Researcher: The target is an FAD-dependent urate hydroxylase HpyO/Asp monooxygenase CreE-like FAD/NAD(P)-binding domain-containing protein from Nostocaceae.

Target sequence: MNSSTLNLNISPVTFAIIGGGFSGSLVAANLLRNATMPLSIKLIERNSEVGRGVAYGTQVNCHLLNVPAGKMSAFPDELNHFLNWLHQNGHQEVTAATFVPRQVYGDYVQATLKEAEVNAPANVRLERIVDKAIAIETTTHSTTVYLSSGQRLYVKKLY

Starting nanobody, numbered sequentially: QVQLVESGGGLVQPGGSLRLSCAASRSLFGFLAMGWYRQAPGKERESVASHYFNGDTDYADSVKGRFTISRDNAKNTVYLQMNSLKPEDTAVYYCTTIDFGGEIVSWGQGTQVTVSS

Backbone model:
């Protein structure tokens, strides 16, 4: 007997994010939370990004941010998300006008990304790539990201 | 790493209007805010307007009520509508991106606005 079996394969679309920091992490969180299709999310971080919040900058972590807490929600459709998180995490007296330490925002960003990753559907995945993007080639339909390791990423969208 | 290109500047009489545009080379989605700064001859750059990720806006007191910042995420473009222009508004206007740490991380090359009779 023979029969050819038709396999329906749904390949996820690949999006890449250059740079981890606060911005890259929150882009990843929004993609994880809001995806309506299978996604492979590649967050490309240099080693310096990974170490800057902990290894070199304990005193830097006590510097205040330049933007008040009320304007720093991770999600554009949840205006008070950061403020609510602050109140739930031991900062009950912080108001929308308060400037908070960088370390506190970092804790929020990490918690937000972790929660988004946990809550994402199985077909929406985040991969952290420790490498440096050295060149980018863009067409009307796709983008190629060249990494210093020699790896090439073929992505539908770049952040 | 985002490239910002301003346009729409020019010479205008007092009381006139201009609309500045700032086209970004990629999605605005990854920034806390987009902003406009300006620098008059002999002066430091000053913030003019900011449009935050959550939809909030801020304006310098000197432009409040006269200028409106807006954005079109589909076009990766930020606008500054400038009405009731005064000679004091004469400056080079720069588009900026602000990361989620509150730091300005990109600047455009600027577009000249001259308000003169």
């Amino acid at each position: 007997m023979n029969s050819s079996t038709l396999n329906l394969n749904i390949s996820p679309v690949t999006f890449a994010i250059i740079g981890g920091g606060f911005s890259g992490s929150l882009v990843a969180a929004n993609l994880l939370r809001n995806a309506t299709m299978p996604l492979s999310i590649k967050l490309i971080e240099r080693n310096s990004e990974v170490g800057r919040g902990v290894a070199y900058g304990t005193q830097v972590n006590c510097h205040l941010l330049n933007v008040p807490a009320g304007k720093m929600s991770a999600f554009p459709d949840e205006l008070n998300h950061f403020l609510n998180w602050l109140h739930q995490n031991g900062h009950q007296e912080v108001t929308a006008a308060t400037f908070v330490p960088r370390q506190v925002y970092g804790d929020y960003v990490q918690a937000t990304l972790k929660e988004a990753e946990v809550n994402a559907p199985a077909n929406v995945r985040l991969e952290r790539i420790v490498d440096k993007a050295i060149a980018i080639e863009t067409t009307t339909h796709s983008t190629t990201v060249y990494l210093s390791s020699g790896q090439r990423l073929y992505v539908k969208k770049l952040y | 790493q985002v490239q910002l290109v301003e346009s729409g500047g020019g010479l205008v009489q007092p009381g006139g209007s201009l609309r500045l545009s700032c086209a970004a080379s990629r999605s605005l989605f990854g920034f806390l805010a987009m902003g406009w700064y300006r620098q008059a001859p002999g002066k430091e750059r000053e913030s003019v307007a900011s449009h935050y990720f959550n939809g909030d806006t801020d304006y310098a007191d000197s432009v409040k009520g006269r200028f409106t910042i807006s954005r079109d995420n589909a076009k990766n473009t930020v606008y500054l509508q400038m009405n009731s222009l005064k000679p004091e508004d004469t400056a080079v206007y720069y588009c900026t991106t602000i990361d989620f740490g509150g730091e300005i991380v990109s600047w455009g090359q600027g577009t000249q606005v001259t308000v003169s009779s």

Modeller: All structures and outcomes here are computed predictions about the binding interface, not measurements.

Researcher: The first round changes the binder's L to D at position 32, in CDR1. What happens?

Modeller: It ranks far lower than the starting design. L32 rests against target V67 and M72, and with aspartate no reliable complex emerges. A charge is probably costly on this hydrophobic patch.

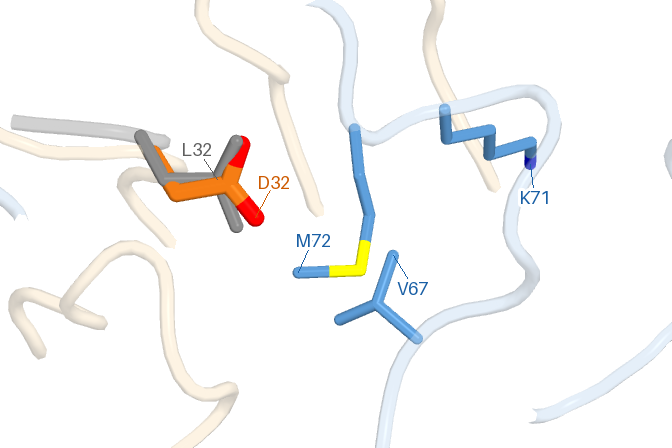
L to D at position 32 near target V67, K71 and M72, with the old side chain gray, the new orange and target residues blue. These views use one predicted model apiece and draw its polar contacts as dashes; a bond that most other predictions lack is treated as absent in the text.

Researcher: What about Y to K at position 52 in CDR2, with F to S at position 100 in CDR3?

Modeller: The calculation strongly disfavors them, and the binder's placement becomes uncertain. Y52 lies along target K71, where another lysine might be repelled. F100 covers target F22, S23 and L26, too much surface for serine. Either could be responsible.

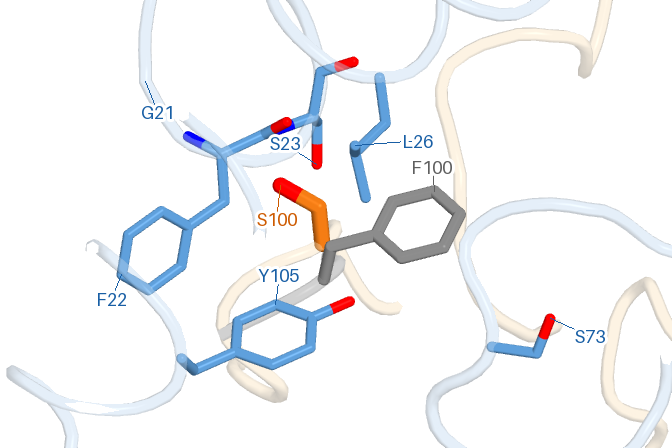
F to S at position 100, overlaid on the earlier pose, near target F22, S23 and L26.

Researcher: And G to N at position 30, with F to L at position 53?

Modeller: They rank about level with the start, which stays the running best. Unlike glycine, N30 makes a backbone hydrogen bond to target S23, though F100 loses its own. Binder R26 gains a bond to target I18. But where F53 contacts target A74, F75 and P76, leucine only grazes P76. Gains and losses may cancel.

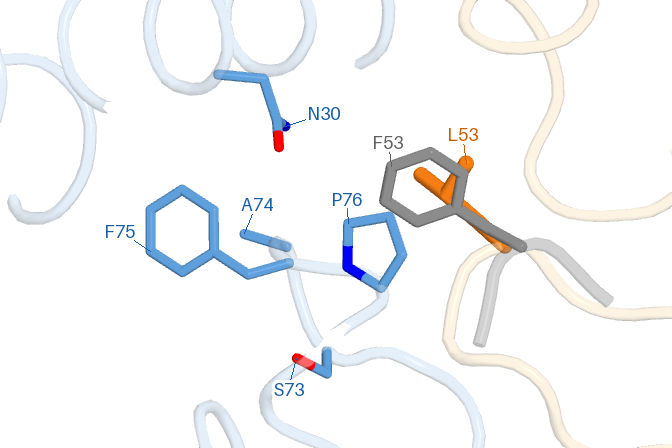
F to L at position 53 near target A74, F75 and P76.

Researcher: Suppose we take G to M at position 30 and D to S at position 56?

Modeller: This is predicted to strengthen binding and becomes the running best. M30 also takes over the bond to target S23, while its long nonpolar chain contacts I17, S23 and Y159. Binder R26 bonds to target I18, and Y52 reaches target V67. S56 gives up a salt bridge to target K71. The added packing plausibly matters, but neither mutation appears alone.

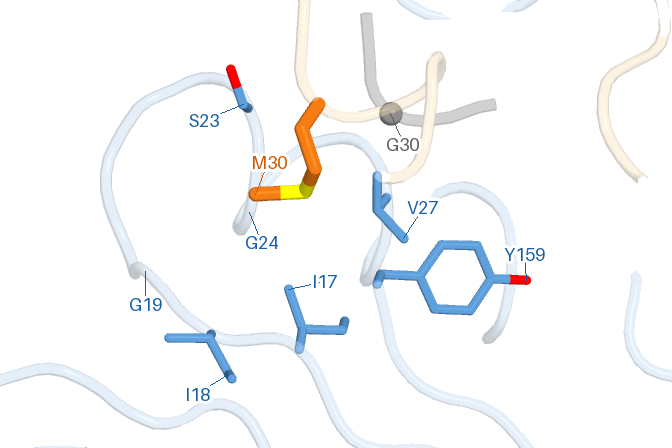
G to M at position 30 near target I17, S23 and Y159.

Researcher: From there, S to K at position 27 and S to T at position 56?

Modeller: They are expected to hurt. T56 gains a hydrogen bond to target K71, but K27 loses serine's contact with target Y159. Binder R26 and M30 also let go of target I18 and I17, suggesting a disturbed CDR1.

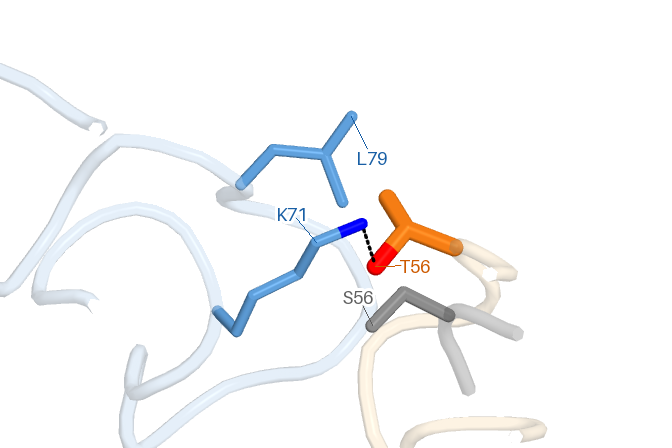
S to T at position 56 near target K71 and L79.

Researcher: How do Y to L at position 52 and G to S at position 102 fare?

Modeller: They rank far lower, without a dependable pose. Leucine lacks the ring that meets target V67 and K71, and serine may crowd the spot where G102 skims target N66 and V67. The two effects cannot be separated.

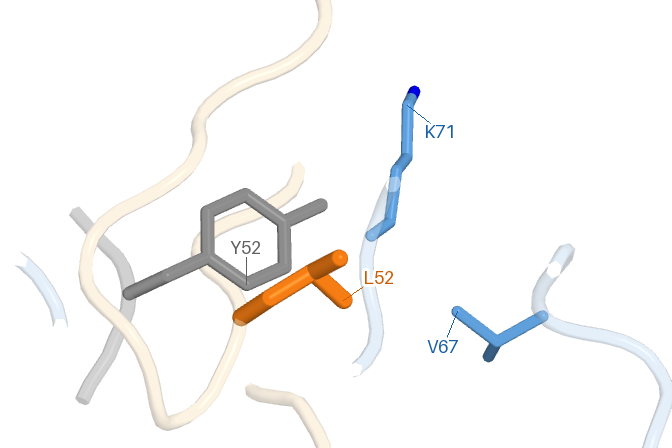
Y to L at position 52 near target V67 and K71.

Researcher: Next, F to R at position 53 and N to I at position 54?

Modeller: The calculation favors the pair, and both carry forward. Position 53 trades packing on target L26 and A74 for a hydrogen bond to A74's backbone. I54 gives up asparagine's bond to the backbone of target K71, but extends its packing from L79 to K71, S73 and P76. That broader nonpolar cover may contribute.

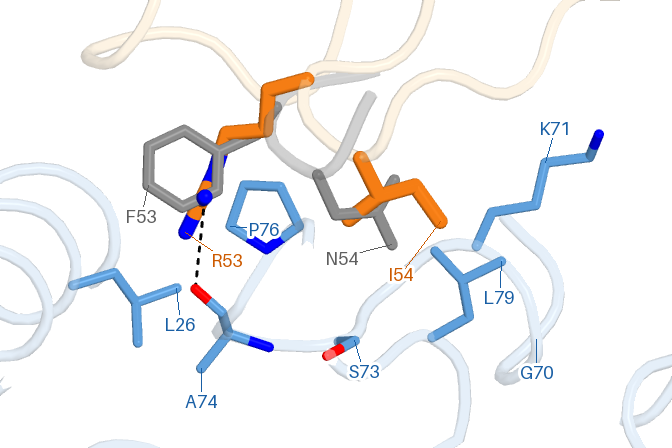
F to R at position 53 and N to I at position 54 near target K71, S73, A74, P76 and L79.

Researcher: What does F to W at position 29 do?

Modeller: It is predicted to improve binding, giving a new running best. F29 only brushes target V27 by now, whereas W29 settles against target P76, and binder M30 adds contact with target G24. Proline rings often pair well with aromatics, which may explain the gain.

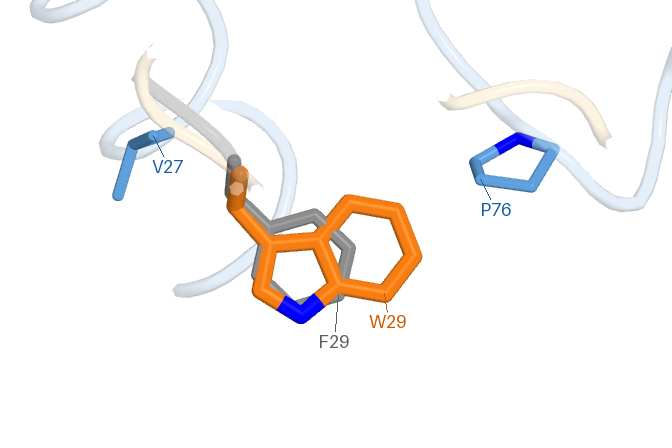
F to W at position 29 near target V27 and P76.

Researcher: And L to A at position 32?

Modeller: That is predicted to weaken binding. Alanine loses leucine's contact with target V67, and binder I54 slips off target P76, although Y52 picks up V67. Together with the aspartate result, this suggests position 32 needs nonpolar bulk.

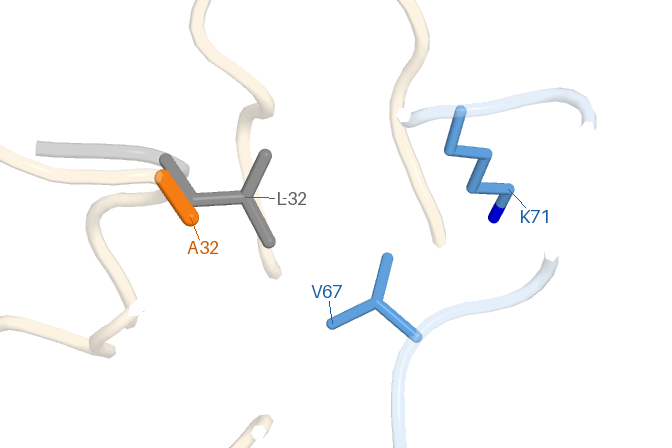
L to A at position 32 near target V67 and K71.

Researcher: What about S to K at position 27 alone?

Modeller: It ranks far lower. Contact with target Y159 disappears again. Binder R26 swaps its bonds to target I18 and Y159 for one to L158, and W29 moves from target P76 to V27 and N30. The long, charged chain seems to displace the loop.

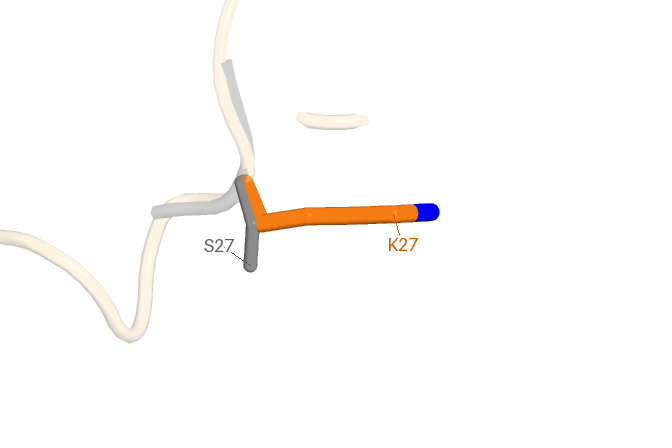
S to K at position 27, with the old binder overlaid on the new pose and no target residue near enough to draw.

Researcher: Now R to T at position 26, with G to P at position 102?

Modeller: These are expected to hurt badly. R26 hydrogen-bonds to the backbone of target I18 and Y159, while the shorter threonine just grazes Y159. Beside the new proline, G101 loses its backbone bond to target N66, and F100 leaves target L26. Both loops lose contacts, so the cost may be shared.

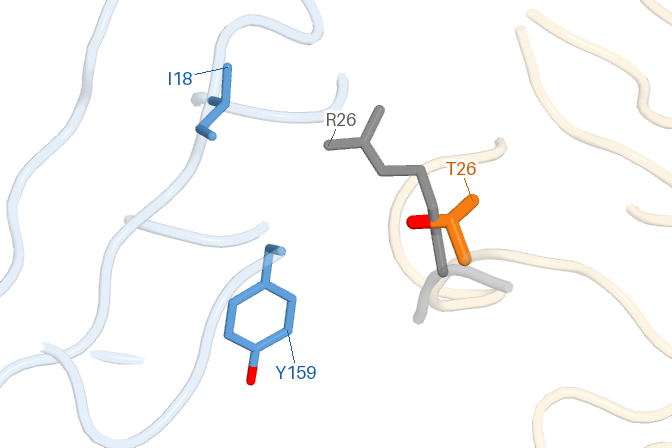
R to T at position 26 near target I18 and Y159.

Researcher: What if we restore two starting residues, I to N at position 54 and S to D at position 56?

Modeller: The design ranks much lower. D56 regains its salt bridge to target K71, but N54 keeps only target P76 and L79, losing K71 and S73. Isoleucine's packing may be worth more than the charge pair, or aspartate may itself be costly here.

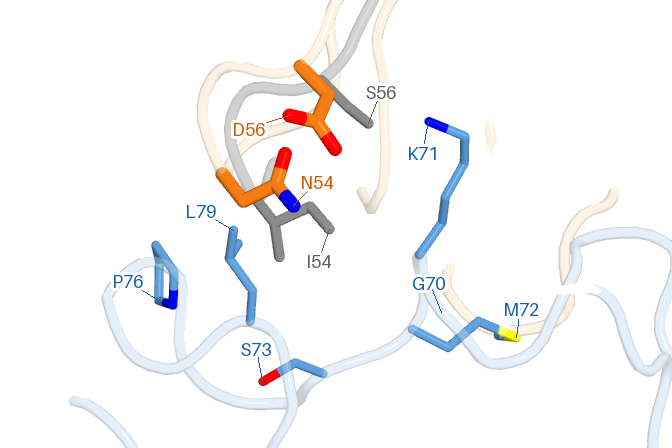
I to N at position 54 and S to D at position 56 near target K71, S73, P76 and L79.

Researcher: How about R to V at position 26 and F to M at position 100?

Modeller: Binding is predicted to weaken sharply. Valine cannot replace arginine's hydrogen bonds and finds no lasting contact. M100 holds target F22, S23 and Y105 but misses L26. Binder M30 also loses target I17 and G24, so the disruption spreads beyond the mutations.

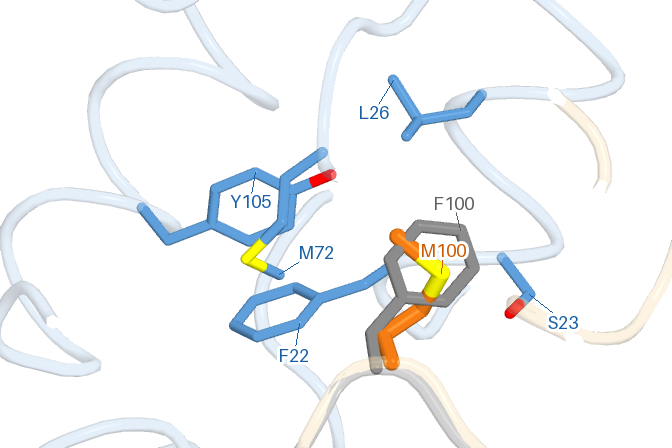
F to M at position 100 near target F22, S23, L26 and Y105.

Researcher: And R to L at position 53, with D to N at position 58?

Modeller: Both together are heavily disfavored by the calculation, and no trustworthy pose remains. Leucine cannot make R53's bonds to the backbone of target S73 and A74, and neutral asparagine cannot keep D58's salt bridge to target K71. L53 appeared earlier without a net penalty, which hints at D58, but its neighbors differed then.

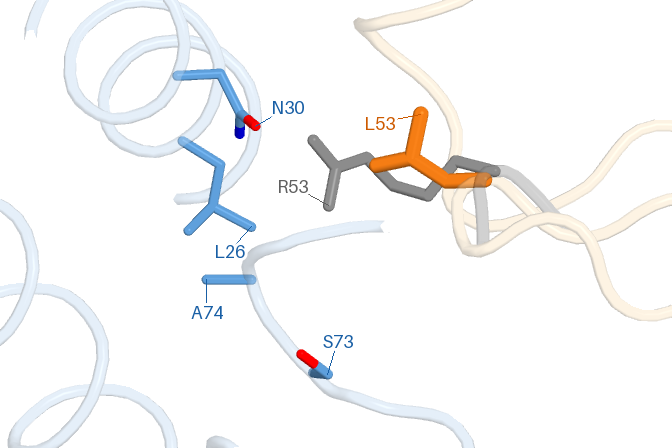
R to L at position 53 near target S73 and A74.

Researcher: What comes of R to L at position 26 and S to A at position 27?

Modeller: They are predicted to impair binding. L26 in the binder leans on target Y159 but lacks arginine's hydrogen bonds, and A27 loses Y159. W29 leaves target P76, and M30 loses target I17 and its bond to S23. Nonpolar contact apparently fails to hold CDR1 in place.

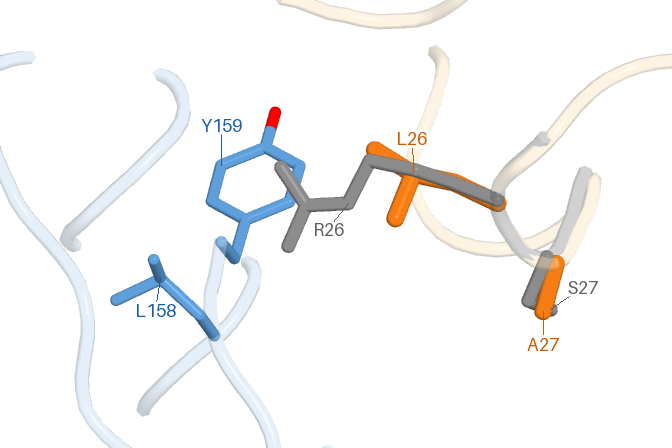
R to L at position 26 and S to A at position 27 near target L158 and Y159, with the old binder overlaid on the new pose.

Researcher: And Y to H at position 52, with F to K at position 100?

Modeller: They rank far lower, with no credible placement. Histidine offers target K71 a smaller ring, and lysine brings charge to the largely hydrophobic site around target F22, L26 and Y105. Either might explain it.

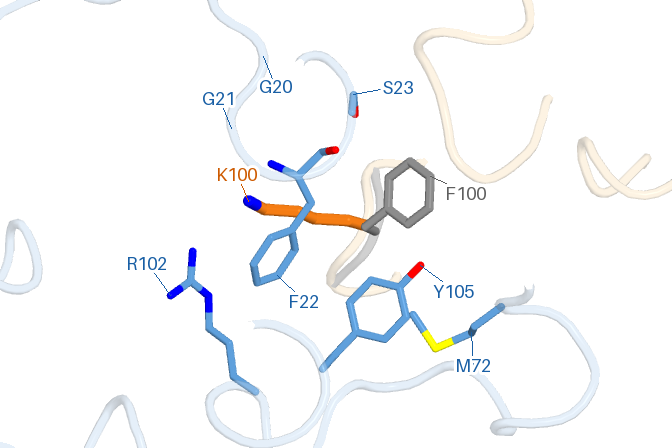
F to K at position 100, overlaid on the earlier pose, near target F22, S23 and Y105.

Researcher: Which design is best overall?

Modeller: The one with W29, M30, R53, I54 and S56. It ranks far higher than the start, with a confidently predicted interface.

Its sequence: QVQLVESGGGLVQPGGSLRLSCAASRSLWMFLAMGWYRQAPGKERESVASHYRIGSTDYADSVKGRFTISRDNAKNTVYLQMNSLKPEDTAVYYCTTIDFGGEIVSWGQGTQVTVSS

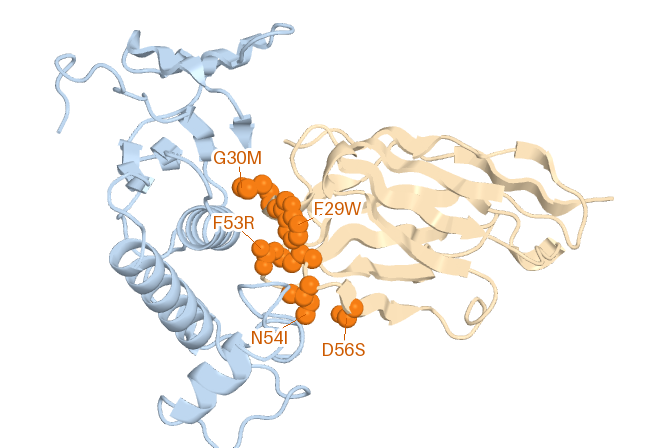
The final complex, with the target pale blue, the binder pale orange and changed side chains as orange spheres.

Researcher: So what does this target want from a binder?

Modeller: The predictions favor substantial nonpolar side chains: W29 on target P76, M30 between target I17 and Y159, L32 on target V67, I54 across target K71 to L79, and F100 against target F22, L26 and Y105. They also favor R26 and R53 bonding to the target's backbone, a small S27 beside target Y159, and Y52 and D58 engaging target K71.

They argue against shrinking or charging position 32, lysine at 27, and replacing R26, Y52, F100 or G102. The evidence is most direct at positions 27, 29 and 32, since the other mutations came only in pairs.